Designing a minibinder against a Pseudoxanthomonas flavin reductase

Our target is flavin reductase from Pseudoxanthomonas: MSAQAAALPAPETQESPFDARRLRDAFGHFATGVAIVTARGSDDQRLGMTINSLASLSLQPALLLWSIACSSRSHDRFAGEVGHFAIHVLGEHQRALSRQFQQSAQDRFAGLAVVDNAHGVPLLSGCLVRFECATERIVPAGDHSIVIGRVQHIQEHPGEPLLFHRGRFGHFQDAS

We start from this binder: MRYPTLKNMEEFEEFMEELLEELEEIMSEEEREEFERRIYEQVEEMMDVMEEQGLKSVTLYLPQ

In silico complex, binder last:
């Protein structure tokens, strides 16, 4: 499986000048939300994983992006196989759900009520905002692939976000 | 793991009544009330999504 990306190839022979742990820790100063991405595999298996790499991209067309490590067991699923996915931005009280989708067990969906949308994508309840997306493009980039999604549906709920900063969960407090 | 699929709130309520009876032997009344509350919240939202998008059913993922 391969992405048909127009992006420039990564410099595969160039070694990083940084220790990987140091670089990861430096990236961690940039606080993020936490989200769960779900999809339906060609083998009819429901897929899900926790991410913190969601970013907005475009208003017209409506695009977002997120990234997935090439070493992830889910990489070829999300960055090649599936044509649709849903992103669930988590609320501040959903830390346990975040950890549930970090596990590698078959029962990632345990305890959940799920509806599959028209494309078979499992939708989760209770999140701050849900984006239902079609896969627009996959862009290989070093040891990750960027997944660009075209937003087809949005559903929002009141609440505050679950935040992630320096490897720890946090909550939003209004600075003003 | 048990995966009931539910087409409406009536089916859900019938299923939950049976499930809560089964759980009386292994869970306290307080534990069952909290379990029921959390499942109801999820199912209510998913039933609304199902109706709004014209979808067929809600699936519960219940560990055994």
């Amino acid at each position: 499986m391969s992405a048909q990306a127009a992006a420039l190839p990564a410099p595969e022979t160039q070694e990083s000048p940084f220790d990987a742990r140091r670089l990861r820790d430096a990236f961690g100063h940039f606080a993020t939300g936490v989200a769960i991405v779900t999809a339906r595999g060609s083998d009819d298996q429901r897929l899900g994983m926790t991410i913190n790499s969601l970013a907005s991209l475009s208003l017209q067309p409506a695009l977002l992006l997120w990234s997935i490590a090439c070493s992830s067991r889910s990489h070829d699923r999300f960055a090649g196989e599936v044509g649709h996915f849903a992103i669930h931005v988590l609320g501040e009280h959903q830390r346990a759900l975040s950890r549930q989708f970090q596990q590698s067990a078959q029962d990632r969906f345990a305890g959940l009520a799920v509806v599959d949308n028209a494309h078979g994508v499992p939708l989760l309840s209770g999140c701050l905002v849900r984006f239902e997306c079609a896969t627009e493009r996959i862009v290989p980039a070093g040891d990750h692939s960027i997944v660009i999604g075209r937003v087809q549906h949005i559903q929002e709920h009141p609440g505050e976000p679950l935040l992630f900063h320096r490897g720890r969960f946090g909550h939003f407090q209004d600075a003003s | 793991m048990r995966y009931p699929t539910l087409k409406n709130m009536e089916e859900f309520e019938e299923f939950m009544e049976e499930l809560l009876e089964e759980l009386e032997e292994i869970m306290s009344e307080e534990e069952r009330e909290e379990f029921e509350r959390r499942i109801y919240e999820q199912v209510e939202e998913m039933m609304d999504v199902m109706e709004e998008q014209g979808l067929k059913s809600v699936t519960l993922y219940l560990p055994q």

Every structure and outcome here is computed rather than measured, with binding judged from predicted models of the complex.

Trial 1. With Gln42Thr, Thr59Trp and Tyr61Leu, predicted binding deteriorates sharply, and the model finds no reliable pose. In the starting design, our first template, Gln42 on the binder's second helix hydrogen-bonds to the backbone of target Gly111 and Ala113. On the binder's strand, Thr59 pairs backbone to backbone with target Val114, and Tyr61 does so with Gly111 and Leu112. Threonine may be too short to replace the glutamine, but we cannot apportion blame among three swaps.

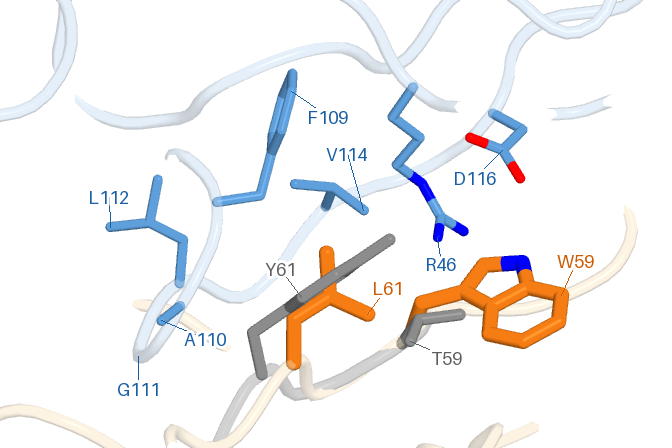
Tyr61Leu and Thr59Trp near target Arg46, Phe109 and Val114, with old side chains in gray, new ones in orange and target residues in blue. The close-ups each come from a single predicted structure, whose polar contacts are dashed; some don't hold up in repeat predictions, and the text doesn't count them.

Trial 2. Taken together, Met46Gln, Thr59Phe and Leu60Ile appear to disfavor binding strongly, leaving no dependable model of the complex. The binder's Met46, on the second helix, normally lies against target Ala113, Val114, Val115, Leu124 and Ser125, while its Leu60 touches Ala113. A polar amide probably suits that largely hydrophobic patch poorly, though either strand swap could also be responsible.

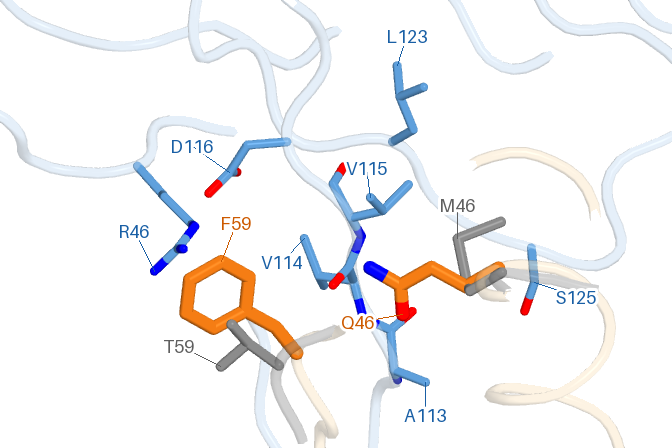
Met46Gln and Thr59Phe, laid onto the template's pose, near target Ala113, Val114 and Val115.

Trial 3. The binding call for Val49Ile is a predicted loss. Both side chains reach from the second helix to target Val115, so the extra carbon finds no new partner. Elsewhere, binder Val58 picks up target Val114, but Met46 loses it and Met1 leaves target Asp107. Perhaps the larger residue nudges the binder out of place. We keep valine.

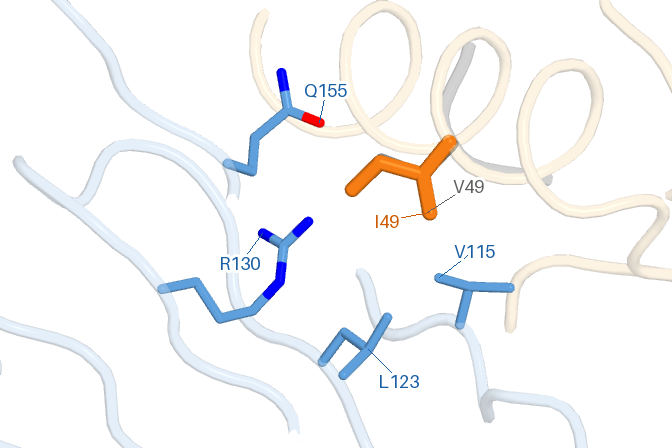
Val49Ile beside target Val115, Leu123, Arg130 and Gln155.

Trial 4. Introducing Met46Phe greatly decreases the predicted affinity, and the binder has no well-defined position on the target. Methionine can bend to fit the surface around target Ala113, Val115 and Leu124, whereas phenylalanine brings a broad, rigid ring. Since this is a single swap, we can infer that hydrophobicity is not enough here and that shape probably matters too.

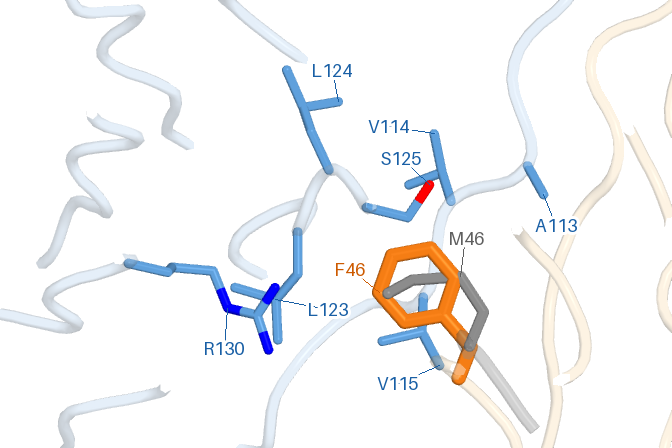
Met46Phe among target Ala113, Val115, Leu124 and Ser125.

Trial 5. After Glu45Leu and Gln53Lys, modelled binding falls steeply, with no trustworthy pose. Both sites are on the binder's second helix. Glu45 forms a salt bridge with target Arg130 and hydrogen-bonds to His157 and the Gly126 backbone, and Gln53 hydrogen-bonds to target Glu132. Leucine can make none of the glutamate's polar bonds, which makes it the likelier culprit, although the lysine is not cleared.

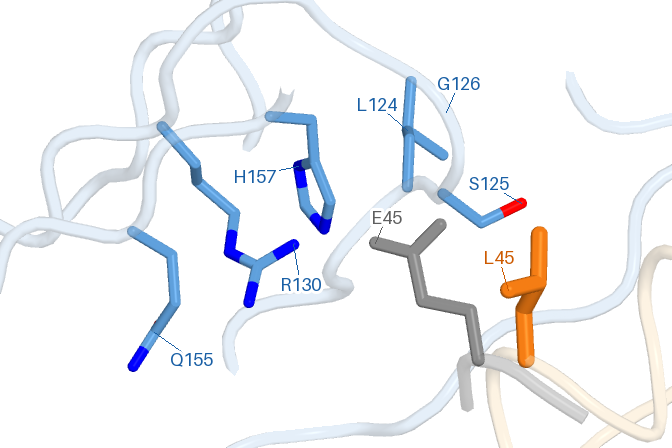
Glu45Leu near target Gly126, Arg130 and His157.

Trial 6. On its own, Ser57Leu appears to disfavor binding heavily, and the model cannot place the binder with any certainty. Ser57 sits in the loop just before the binder's strand and only grazes target Val114 and Val115. Such light contacts do not explain so large an effect. The template stays as it is.

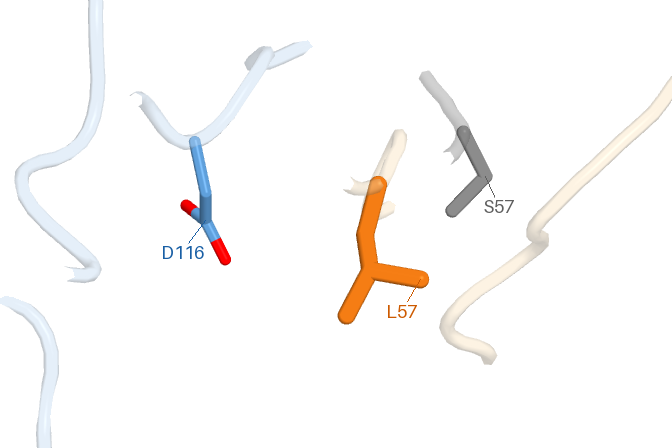
Ser57Leu next to target Asp116.

Trial 7. For Glu45Gln, the computed call is a loss. Glutamine keeps the contact with target Ser125 and the hydrogen bond to the Gly126 backbone, but gives up the salt bridge to Arg130 and its contacts with His157. There are small shifts elsewhere, including binder Val49 leaving target Val115. The two side chains are nearly the same size, so the negative charge is probably what we are missing.

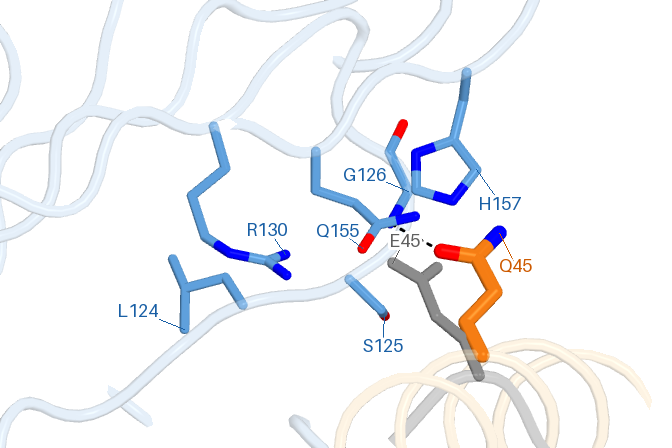
Glu45Gln with target Ser125, Gly126, Arg130 and His157.

Trial 8. Introducing Gln53Arg increases the predicted affinity. Where glutamine offers target Glu132 a hydrogen bond, arginine makes a salt bridge and also rests against target His153. Those gains seem to outweigh the nearby positive charge of target Arg130, along with the loss of contacts from binder Val58 to Ala113 and from Tyr61 to Ala110. This design becomes the template.

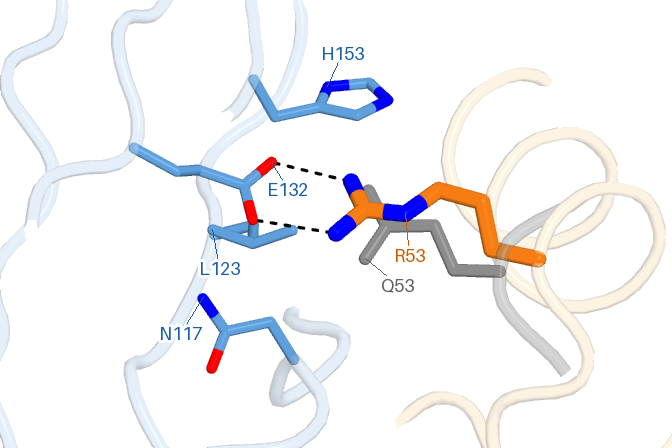
Gln53Arg near target Glu132 and His153.

Trial 9. With Ile39Leu, Gln42Ile and Glu45Lys, all on the second helix, predicted binding deteriorates badly and no credible pose emerges. Ile39 only brushes target Gly111, but the other two swaps affect polar anchors. An isoleucine side chain cannot reproduce the hydrogen bonds from Gln42 to the target backbone, and lysine would bring a positive charge toward target Arg130. Either could account for the drop.

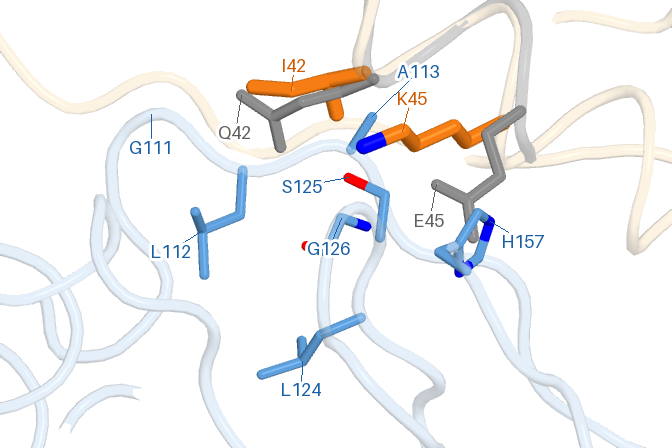
Glu45Lys and Gln42Ile, laid onto the template's pose, near target Gly111, Ala113, Gly126 and His157.

Trial 10. As a pair, Gln42Asn and Tyr61Leu appear to disfavor binding. The shorter asparagine hydrogen-bonds to target Ser125 instead of the Gly111 and Ala113 backbone. Leu61 preserves the strand pairing and still touches target Arg46, Phe109 and Val114, but lacks both the ring and the tyrosine's hydrogen bond to Arg46. We cannot separate the two effects, and neither swap is kept.

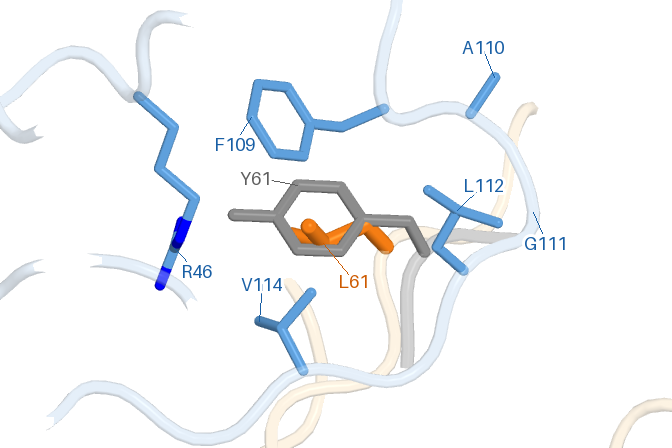
Tyr61Leu against target Arg46, Phe109 and Val114.

Trial 11. The predicted call for Glu24Arg, Ser57Asp and Tyr61Phe is a gain. Position 24, on the first helix, makes no lasting target contact with either residue, and Asp57 skims target Val114 and Val115 just as serine does. Phe61 keeps the strand pairing and the contacts with target Arg46, Phe109 and Val114, losing only the hydrogen bond to Arg46. That bond therefore looks dispensable, but the contacts do not reveal where the gain comes from. All three swaps join the template.

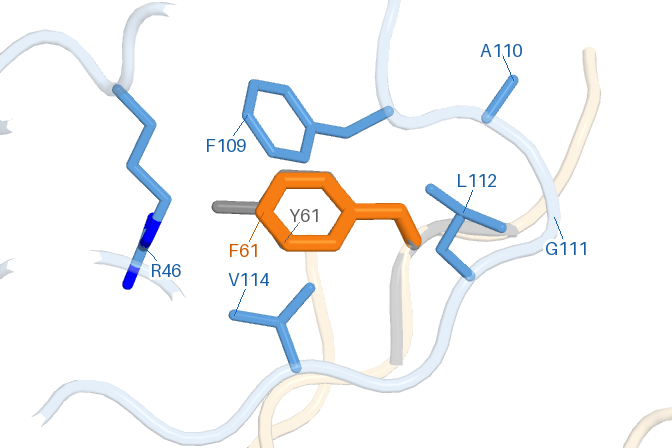
Tyr61Phe against target Arg46, Phe109 and Val114.

Trial 12. Introducing Met46Phe with Pro63His decreases the modelled affinity. This time the ring does find a pose, adding target Leu123 and Leu124 to the methionine's partners. His63, in the binder's tail, hydrogen-bonds to target Asp107 and leans on Ala110, which proline hardly reaches. However, binder Gln42 loses its bond to the Gly111 backbone and Val49 slips off target Val115. As trial 4 suggests, the ring may be too bulky, and here the extra contacts seem to come at its neighbors' expense.

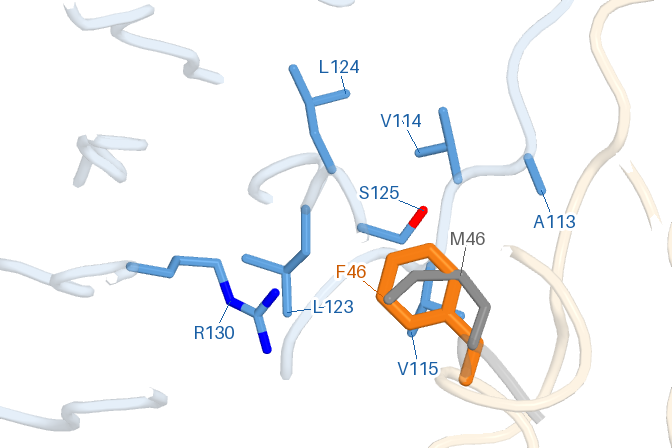
Met46Phe among target Ala113, Val115, Leu123 and Leu124.

Trial 13. After Tyr3Lys and Met46Leu, predicted binding improves. Leucine meets the same target residues as methionine: Ala113, Val114, Val115 and Ser125. Lys3, in the binder's opening loop, stays at the fringe of target Asp107, while Met1 gains target Ala110 and Val49 loses its hold on Val115. Leucine may fit more neatly, or lysine may benefit from the nearby acid. We cannot credit either alone, and both go into the template.

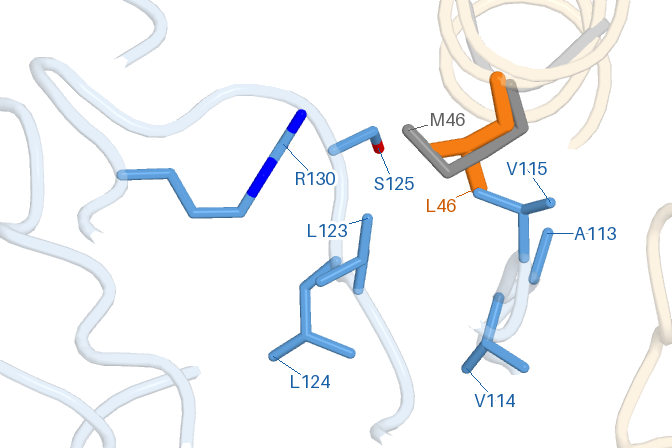
Met46Leu among target Ala113, Val114, Val115 and Ser125.

Trial 14. Together, Arg53Lys and Thr59Val appear to disfavor binding severely, with no convincing pose, although both swaps look conservative. Lysine keeps the charge but lacks the flat guanidinium group that may help arginine engage target Glu132 and His153 at once. Thr59 bonds to target Val114 through its backbone, which valine could also do in principle. The contacts do not explain the size of this loss.

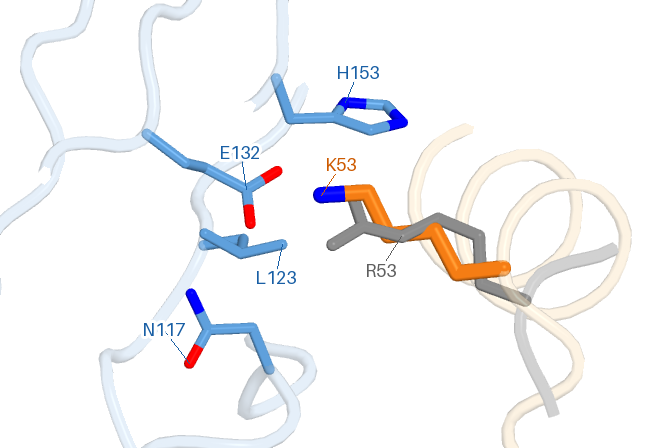
Arg53Lys, laid onto the template's pose, near target Glu132 and His153.

Trial 15. The computed call for Val49Tyr with Leu55Asn is a large loss. Tyrosine reaches much farther than valine, touching target Val115 and Leu123 and hydrogen-bonding to Glu132. But in the loop after the second helix, Asn55 loses the leucine's contacts with target Val115 and Asn117, and binder Gln42 again lets go of the Gly111 backbone. The lost hydrophobic cover, crowding at position 49, or both may be to blame.

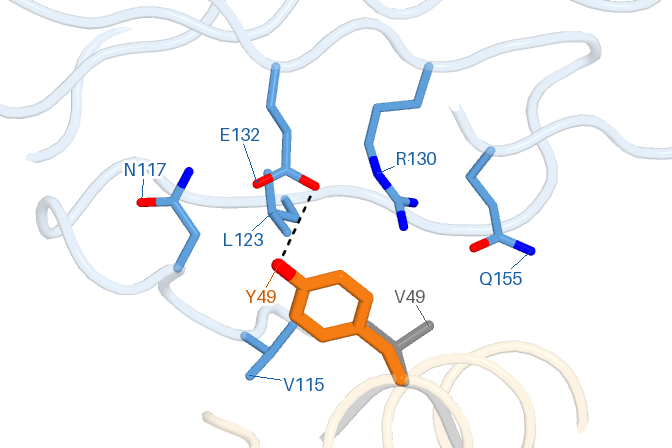
Val49Tyr near target Val115, Leu123 and Glu132.

Trial 16. Introducing Ile26Thr leaves the predicted affinity about the same. This position is on the binder's first helix, and neither residue makes a persistent contact with the target. Binder Gln42 picks up target Ser125, to no evident benefit, and we keep isoleucine.

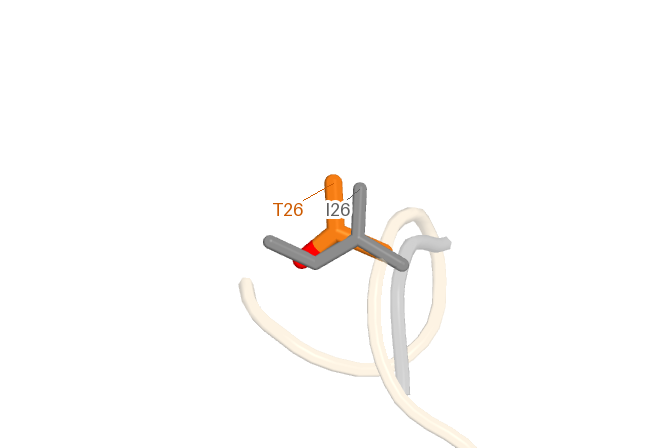
Ile26Thr, with no target residue close enough to be drawn.

Trial 17. After Glu36Ala, modelled binding remains comparable. Although position 36 belongs to the second helix, neither glutamate nor alanine engages the target from there, which probably explains why removing the charge matters so little. The template is unchanged.

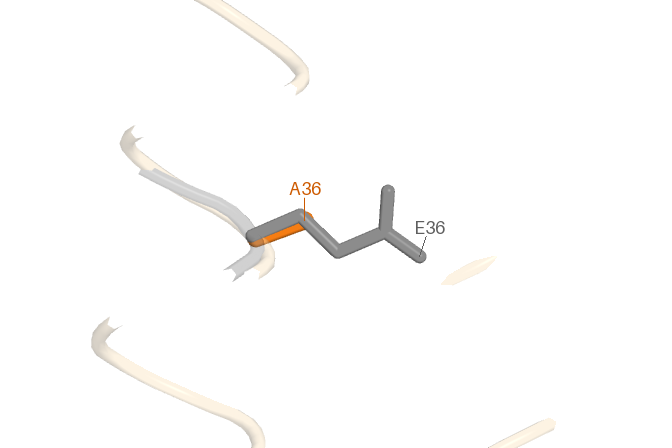
Glu36Ala, with no target residue near enough to be shown.

The best design is the template from trial 13, carrying Tyr3Lys, Glu24Arg, Met46Leu, Gln53Arg, Ser57Asp and Tyr61Phe. It is predicted to bind far better than the starting design, and its interface is modelled with confidence: MRKPTLKNMEEFEEFMEELLEELREIMSEEEREEFERRIYEQVEELMDVMEERGLKDVTLFLPQ

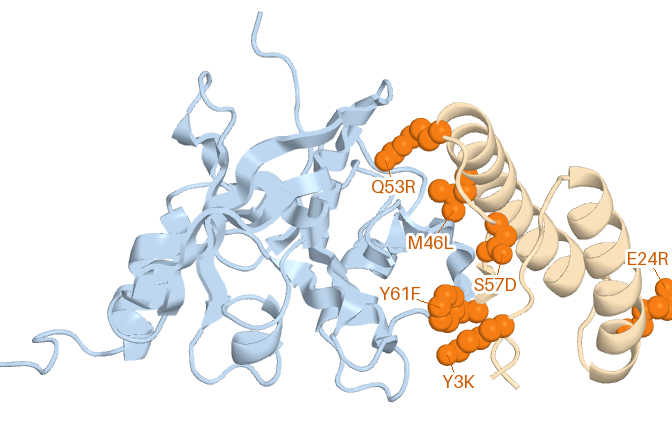
The whole final complex, with the target in pale blue, the binder in pale orange and the side chains that differ from the start as orange spheres.

So what does this target want? The predictions favor a binder strand that pairs with the target backbone at Gly111, Leu112 and Val114, using binder positions 59 and 61. Phenylalanine serves at 61, against target Arg46 and Phe109. Threonine is the safe choice at 59, though its replacements are only ever tried alongside other swaps.

Next to that strand, the predictions favor medium-sized hydrophobic side chains over target Ala113 and Val115, supplied by binder Leu46, Met50, Leu55 and Leu60. They also favor three polar anchors on the binder's helix. Gln42 reaches the target backbone at Gly111 and Ala113. Glu45 bonds to target Gly126 and His157, although its earlier salt bridge to Arg130 is absent from the final model. Arg53 pairs with target Glu132 and lies against His153.

The predictions argue against phenylalanine at binder position 46, larger residues at 49, leucine at 57 and removing the charge at 45. With less certainty, they discourage replacing Gln42 or Leu55, or using lysine at 53. Above all, they give us reason to distrust added contacts that come at the cost of existing anchors.